Student: The target is a DNA topoisomerase from Bacillota, possibly just one domain of it: MQDVEKASETIEKVNVPDEVSDVVCDKCGAMMVYKMGRFGKFLACPNFPECRNTKAIVEKINVPCPKCGAALIKRKTKRGKVFYGCEKYPECDFVSWDMPSGENCPKCGAIMVNKVGPRGKYVACSNKDCGYIERSVKKGTENDVEK

The starting design is a 69-residue minibinder: SPFRERIVDAVEEALETTPAGPEQGWRLLETARASASVFAAVRDRVRRLAEEKDNPYAVEFLEHLEDLS

Modelled complex:
């Protein structure tokens, strides 16, 4: 059965209530609800289609955008791969697979990023042509794999 | 085909100038879905962008394209 086809009458409208968020729609005042879209979870106004407002779900992280200084947003692709983008997109188009560490590479000046390898966490240059890796480990982050 | 090349170039340009522009990419994809060869060319170009630019937005778009096929 195509699940909700029988509910084309009244029952379908109450079968799968969307999870309500604590975000207020800035266009109509309703509490926005979580929806799953092509690019992952997002917020939508429940008054669709009369109100078509949507918002991205923002999970800010404690590291500023290395390009413009604004907040970075943790996001996921459809298949769950994590990445980080600037909150001021599209005006700032910074995006990275890895979380910036907050440092710049001493060798080439590019941003440094946090990585996870077979031996645990480490910090490396984001410039693939440079290849610099921070060998001096901070206690408790990169040391747990070598020993 | 010159038509196919123009569509592929437009998708690439949209993704390069707006890396997180999946909505614009979707509009161009609607045009491309009329032809399997155009769709394949768009997917190949997006895959190349994801590899060359290390661009999460291109990878995200590629994931959606692959799910459509």
């Amino acid at each position: 059965m195509q699940d909700v086809e029988k509910a084309s009458e009244t029952i379908e409208k109450v079968n799968v209530p969307d999870e309500v968020s604590d975000v207020v729609c800035d266009k109509c005042g309703a509490m926005m609800v979580y929806k799953m879209g092509r690019f992952g979870k997002f917020l939508a106004c429940p008054n669709f289609p009369e109100c078509r407002n949507t918002k991205a779900i923002v999970e800010k992280i404690n590291v500023p955008c290395p390009k413009c200084g604004a907040a970075l947003i943790k996001r996921k692709t459809k298949r769950g791969k994590v990445f980080y983008g600037c909150e001021k997109y599209p005006e700032c188009d910074f995006v990275s697979w890895d979380m910036p560490s907050g440092e710049n590479c001493p060798k080439c000046g590019a941003i440094m990023v946090n990585k996870v390898g077979p031996r645990g966490k480490y910090v490396a240059c984001s410039n693939k042509d440079c290849g610099y890796i921070e060998r001096s480990v901070k206690k408790g982050t990169e040391n747990d794999v070598e020993k | 085909s010159p038509f196919r090349e123009r569509i592929v170039d437009a998708v690439e340009e949209a993704l390069e100038t707006t890396p997180a522009g999946p909505e614009q990419g979707w509009r161009l994809l609607e045009t491309a879905r009329a032809s399997a060869s155009v769709f394949a060319a768009v997917r190949d170009r997006v895959r190349r962008l994801a590899e060359e630019k290390d661009n999460p937005y291109a990878v995200e778009f590629l994931e959606h394209l692959e799910d459509l096929s």

How does it sit?

Tutor: Every structure and outcome here is a computed prediction, with no experiment behind it. The binder's fourth helix does much of the touching. Its P56, Y57 and V59 cover a hydrophobic patch formed by the target's F83, V95 and W97, while its E60, E63, E66 and D67 face the target's R75, T77, K78 and R79. The second helix rests on the target's R38 and F39, and the loop before it reaches the target's Y89. This design is the parent sequence until a mutant outranks it.

Student: Is the Y57Q mutant predicted to bind the target worse?

Tutor: Yes, worse. The binder's Y57 lies against the target's F83 and V95, and with glutamine there is no reliable pose. A polar amide is probably a poor substitute for an aromatic ring on that greasy surface.

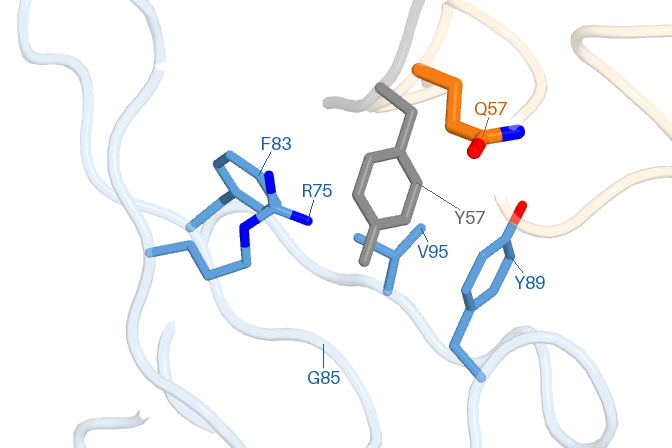
Y57Q is overlaid on the parent's pose near the target's F83 and V95, with the old side chain gray, the new one orange and target residues blue. In every panel, a dashed line is a polar contact in that particular model; the description keeps to bonds found in a majority of the models.

Student: Does predicted binding get worse or better with Y57I and E63Y?

Tutor: Worse, most likely, with no dependable placement. Isoleucine is hydrophobic but may not cover the target's F83 and V95 as a flat ring does. Tyrosine at 63 removes a carboxylate that hydrogen bonds to the target's T77 and the backbone of K78 and R79. Either replacement could be responsible.

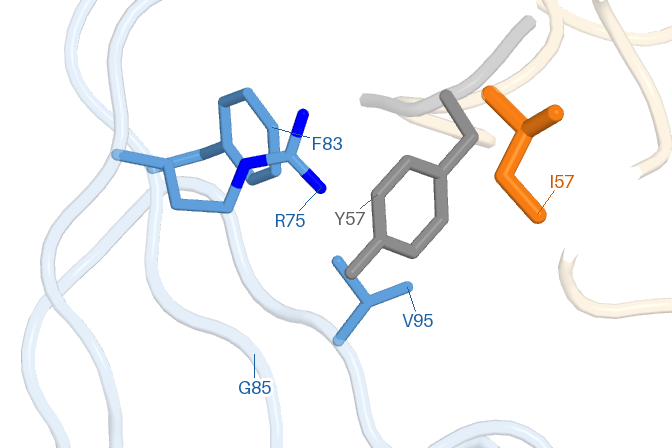
Y57I is overlaid on the parent's pose beside the target's F83 and V95.

Student: Tag the prediction for D54G: better, worse or tie.

Tutor: Tie. The binder's D54 hydrogen bonds to the target's W97, which glycine only grazes. The pose shifts, and the binder's P19 and E23 gain hydrogen bonds with the target's R75 and R38, perhaps making up the loss. A tie leaves the parent sequence in place.

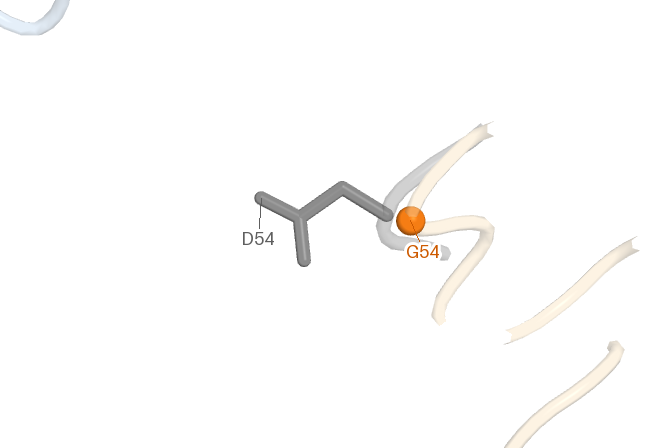
D54G is shown with the old binder overlaid on the new pose and no target residue near enough to draw.

Student: What happens to modelled binding if we go with W26Q and P56Y?

Tutor: It gets weaker, and the pose becomes uncertain. The binder's W26 leans on the target's R38 and F39, and its P56 nestles against the target's F83, V95 and W97. Glutamine offers less surface than tryptophan, and tyrosine may crowd proline's spot, but their effects can't be separated.

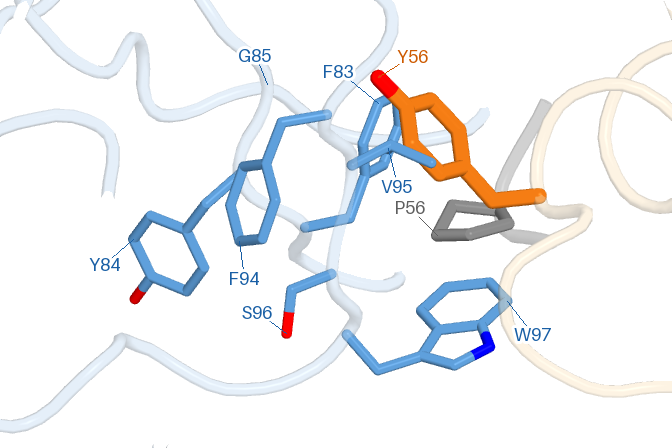
P56Y is overlaid on the parent's pose among the target's F83, V95 and W97.

Student: Is A20G expected to bind worse?

Tutor: No, about equally. Alanine's backbone hydrogen bond to the target's Y89 disappears, and glycine just brushes the target's P90. The binder's E23 picks up the target's G37 and F39, while its E63 stops packing against the target's T77. This loop seems able to trade contacts.

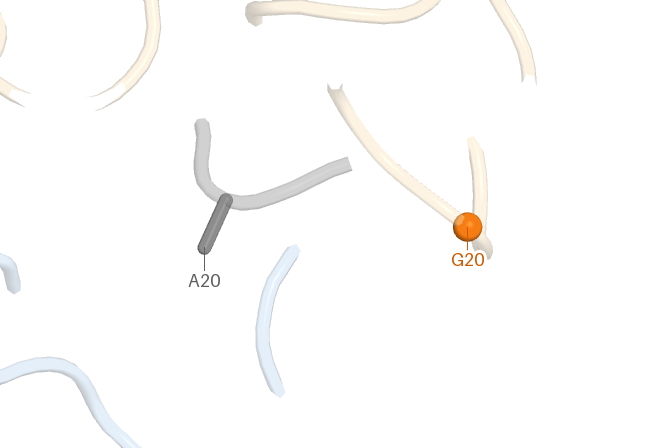
A20G is shown with the old binder overlaid on the new pose and no target residue within drawing range.

Student: Is the forecast worse or better for P22K, W26E, Y57R and E63I together?

Tutor: Worse, most likely; the complex has no clear arrangement. Charges replace binder side chains that lie on the target's F39, R38, F83 and V95, while isoleucine cannot make E63's hydrogen bonds around the target's T77. Each is a plausible mismatch, and none is tested alone.

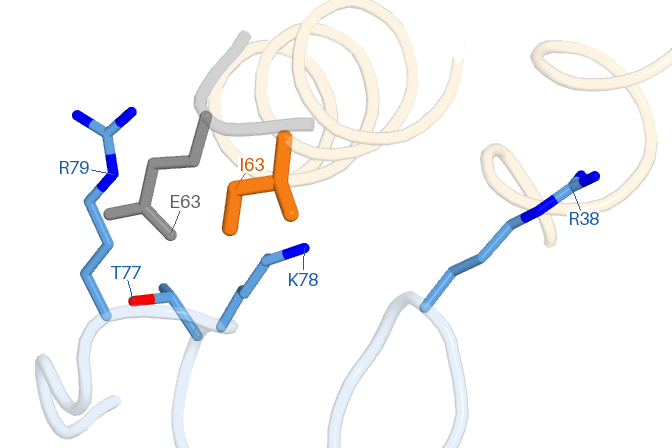
E63I is overlaid on the parent's pose near the target's T77, K78 and R79.

Student: Better, worse or tie for the mutant with P19S, P22A, E60G and D67E?

Tutor: Worse, by prediction, and no pose can be trusted. The binder's prolines touch the target's Y89, D93 and F39, and their rigidity may help shape this stretch. Glycine gives up E60's salt bridge to the target's R75 and tends to loosen helices. D67E keeps the charge facing the target's K78 and R79, but can't be judged in this company.

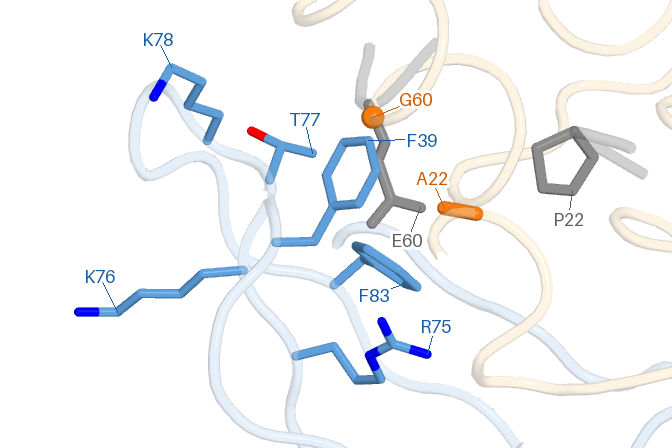
E60G and P22A are shown with the target's F39, R75 and T77.

Student: What does E60M alone do to predicted binding?

Tutor: It weakens it, leaving no convincing pose. The binder's E60 packs against the target's F39 and T77 and pairs with its R75. Methionine could supply packing but no charge, which suggests the salt bridge matters.

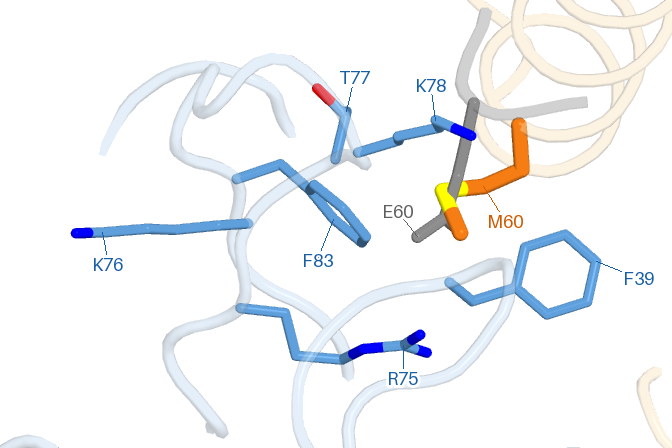
E60M is overlaid on the parent's pose near the target's F39, R75 and T77.

Student: Is E66Q modelled as binding worse?

Tutor: No, about equally. The salt bridge to the target's R79 dwindles to a faint touch. The pose moves, bringing the binder's P19 to the target's I73 and R75, and its A20 to the target's T54. This charge pair, near the binder's end, appears more dispensable than E60's.

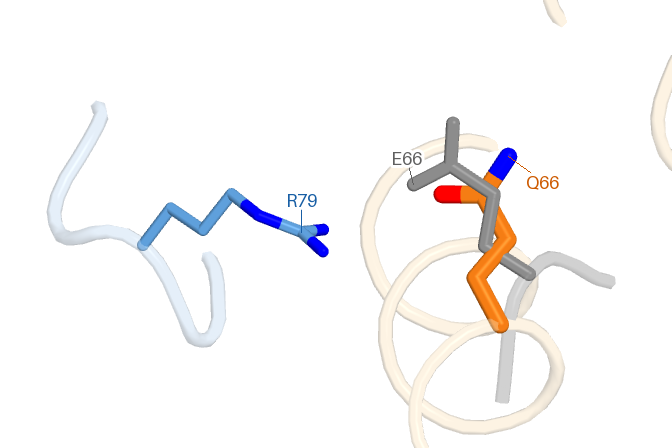
E66Q is shown beside the target's R79.

Student: Should we expect worse or better binding with A20F and P56N?

Tutor: Worse, most likely, with no settled pose. Phenylalanine adds bulk to the loop that meets the target's Y89, and asparagine puts a polar group against the target's F83, V95 and W97. Both mutants that change the binder's P56 lose ground, though each carries a second replacement.

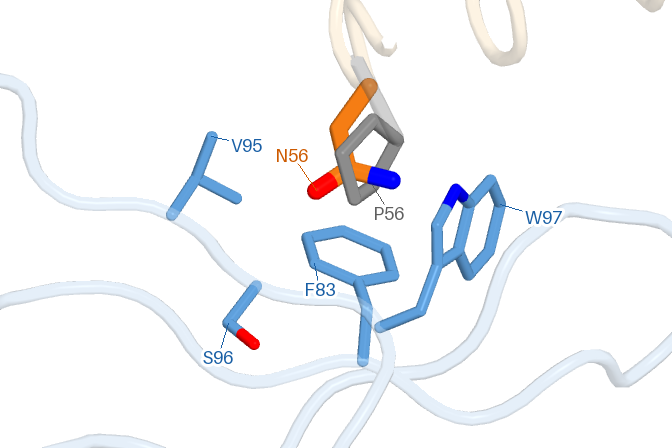
P56N is overlaid on the parent's pose by the target's F83, V95 and W97.

Student: Which predicted tag fits D67Y: better, worse or tie?

Tutor: Worse. The binder's D67 forms salt bridges with the target's K78 and R79, and the tyrosine mutant finds no reliable position. A bulky neutral ring presumably suits this positive loop less than a carboxylate does.

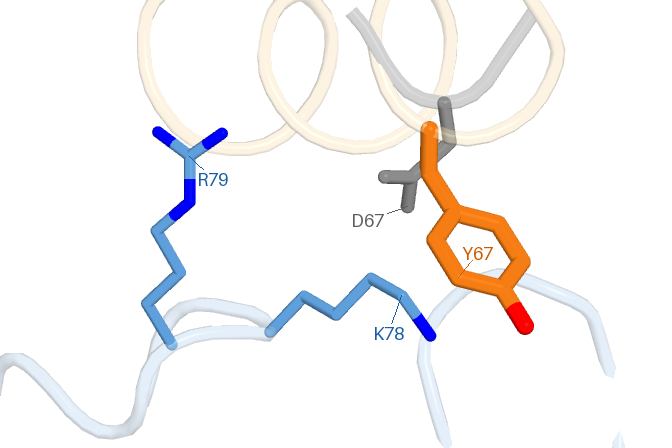
D67Y is shown with the target's K78 and R79.

Student: What happens in the prediction if we go with A20S?

Tutor: Binding improves. Alanine offers only a backbone hydrogen bond to the target's Y89. In a shifted pose, serine hydrogen bonds to the side chain and backbone of the target's T54, and fits against T54, K55 and A56. The binder's P22 gains the target's R75 and its E23 gains the target's F39 and F42, though its E63 loses packing on the target's T77. Since glycine only ties, the hydroxyl is the likely advantage. This mutant becomes the parent sequence.

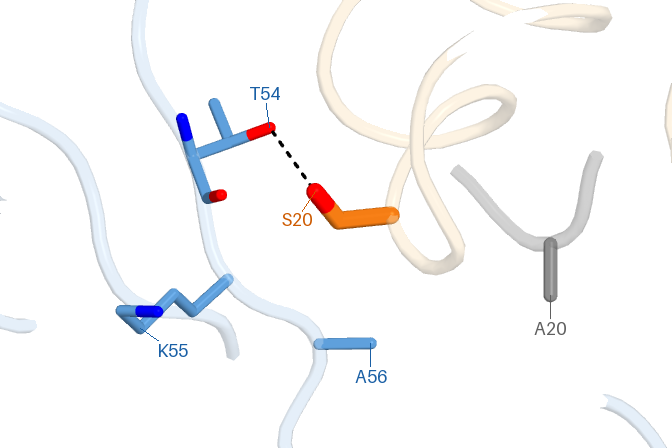
A20S is shown by the target's T54, K55 and A56, with the old binder overlaid on the new pose.

Student: Is F61L predicted to bind worse than this new parent?

Tutor: Yes, far worse. Both side chains touch the target's F39. The binder's P22 loses the target's R75 and its E63 loses contacts with the target's K78 and R79, while its D54 gains a salt bridge to the target's K128. These changes don't readily explain so large a drop.

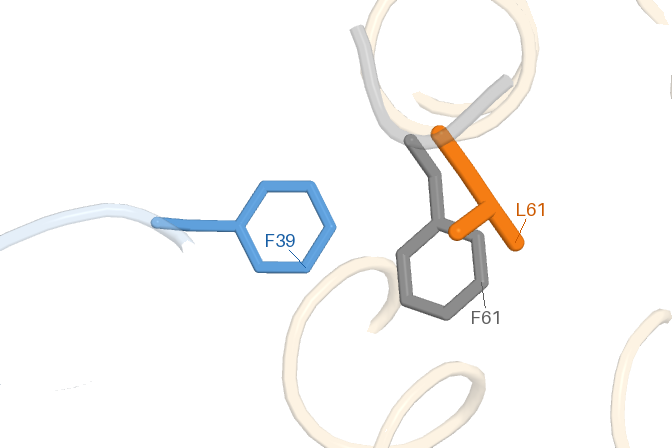
F61L is shown next to the target's F39.

Student: Does modelled binding get worse or better with R27Y and H64E?

Tutor: Much worse, most likely. In the parent, the binder's R27 lies on the target's F42 and F48, close to the like charge of K35. Its H64 hydrogen bonds to the target's R38 and touches F39 and K78. Both replacements look chemically reasonable, yet no trustworthy pose emerges, and the contacts don't say why.

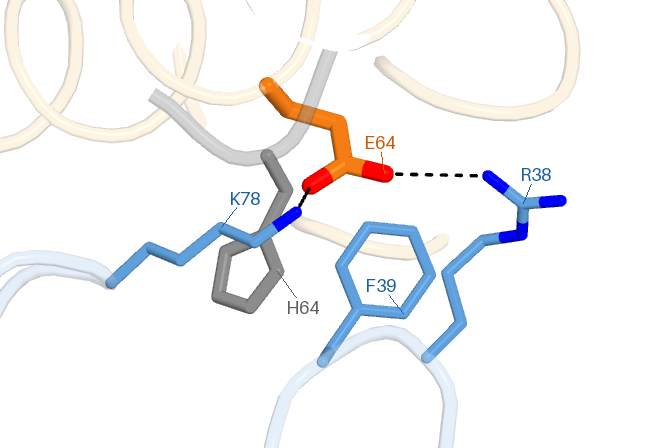
H64E is shown with the target's R38, F39 and K78.

Student: Tag the forecast for T31I with D67K: better, worse or tie.

Tutor: Worse, by a wide margin and without a clear pose. The binder's T31 rests on the target's F48, which isoleucine might also do. Lysine at 67 turns a salt bridge with the target's K78 into likely repulsion. That makes it the stronger suspect, in line with D67Y, though it isn't isolated.

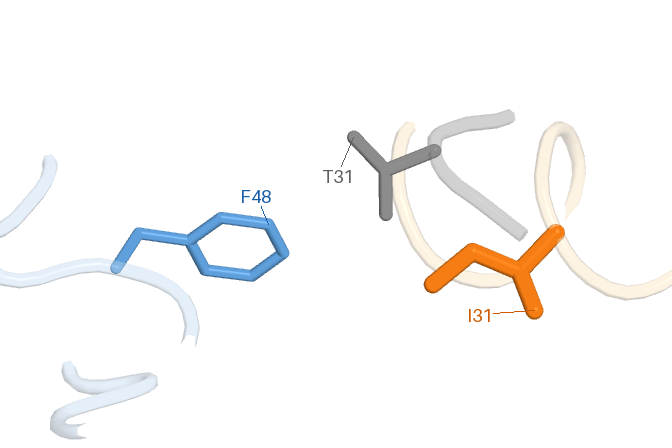
T31I is overlaid on the parent's pose beside the target's F48.

Student: What happens to expected binding with E16M and R27Y?

Tutor: It improves greatly. Tyrosine at 27 hydrogen bonds to the target's K35 and packs against K35, F42, A44 and F48, where arginine brings a competing positive charge. Position 16 swaps a backbone hydrogen bond to the target's Y89 for a glancing touch on D93. The binder's Q24, D54 and E60 also gain the target's R52, K128 and F83, respectively. The contacts point to tyrosine, but it loses when paired with H64E, so the credit stays with this pair. Both replacements enter the parent sequence.

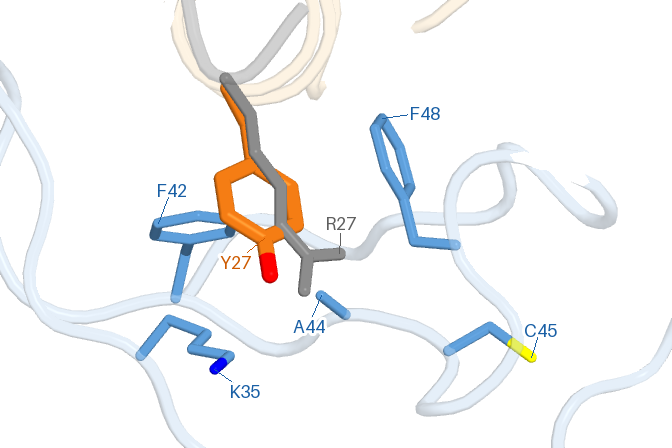
R27Y is shown among the target's K35, F42, A44 and F48.

Student: Is the mutant with E23L, Q24V, E60M and H64Q predicted to bind worse?

Tutor: Yes, far worse, with no dependable pose. The binder's E23 and E60 both now pair with the target's R75, and both lose their charge. Valine cannot make Q24's hydrogen bonds to the target's R52 and T54, and glutamine alters the surface meeting the target's R38, F39 and K78. E60M hurts an earlier parent on its own, so it probably contributes.

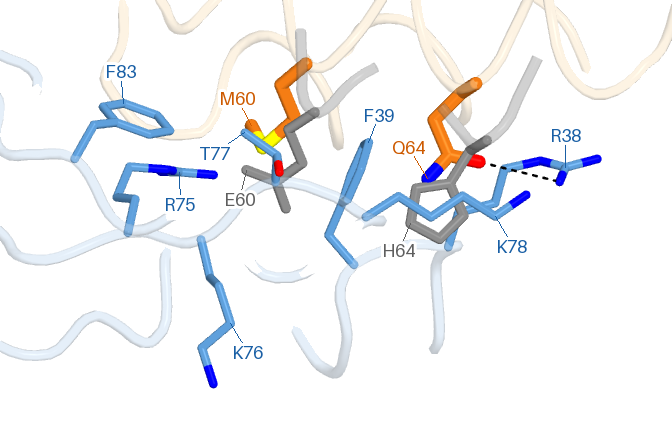
E60M and H64Q are shown near the target's R38, F39, R75 and K78.

Student: Is the prediction worse or better for A10K, M16E, E23M and F61K?

Tutor: Much worse, most likely, and the placement is uncertain. The binder's A10 and M16 only skim the target's R52 and D93. E23M removes a salt bridge to the target's R75, and F61K sets a charge against the target's F39. Those two seem the likelier causes, but the blame can't be divided.

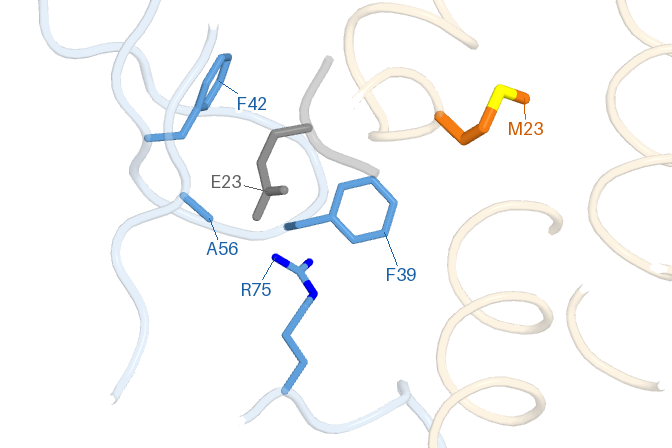
E23M is overlaid on the parent's pose near the target's F39, F42 and R75.

Student: Better, worse or tie for F3P, G25A, F61L and H64E?

Tutor: Better, as computed. Glutamate at 64 keeps histidine's packing against the target's R38 and F39 and adds salt bridges to R38 and K78. The binder's E66 also pairs with the target's R79. Leucine at 61 still touches the target's F39, while positions 3 and 25 make no lasting target contact before or after. The new charge pairs may explain the gain, but F61L and H64E both appear in earlier losing mutants, so context evidently matters. All four replacements are kept.

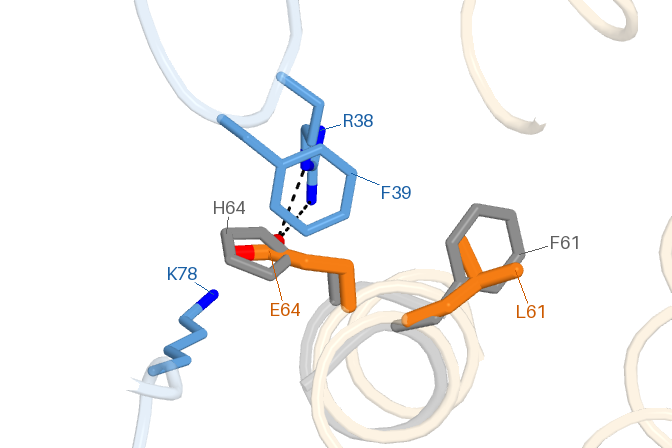
H64E and F61L are shown with the target's R38, F39 and K78.

Student: Which design comes out best overall?

Tutor: That last mutant, carrying F3P, E16M, A20S, G25A, R27Y, F61L and H64E. It ranks far above the start, with a confidently predicted interface: SPPRERIVDAVEEALMTTPSGPEQAWYLLETARASASVFAAVRDRVRRLAEEKDNPYAVELLEELEDLS

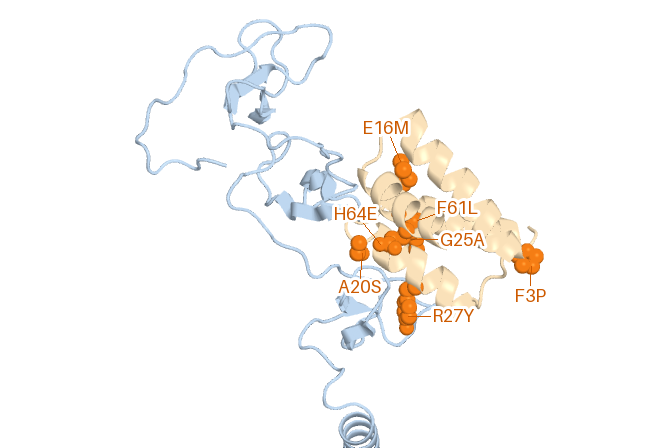
The final complex has the target in pale blue, the binder in pale orange and the side chains that differ from the start as orange spheres.

Student: So what does this target want from a binder?

Tutor: The predictions favor nonpolar cover for its aromatic patches and acids for its basic residues. The binder's P56, Y57 and V59 cover the target's F83, V95 and W97. Its P22, W26 and L61 meet the target's F39, and its Y27, L28 and T31 meet the target's F48, with Y27 also reaching F42 and K35.

Acids at binder positions 23 and 60 pair with the target's R75, while those at 63, 64 and 67 engage the target's R38 and T77 to R79. A small hydroxyl at binder position 20, with Q24 nearby, supplies hydrogen bonds to the target's T54. The binder's D54 and E66 look more negotiable.

The predictions argue against a small polar residue at 57, removing the acid at 60 or 67 and, less directly, placing positive charges opposite the target's lysines and arginines. They also caution against judging a replacement from one mutant: R27Y, F61L and H64E each lose in one setting, yet all belong to the best design.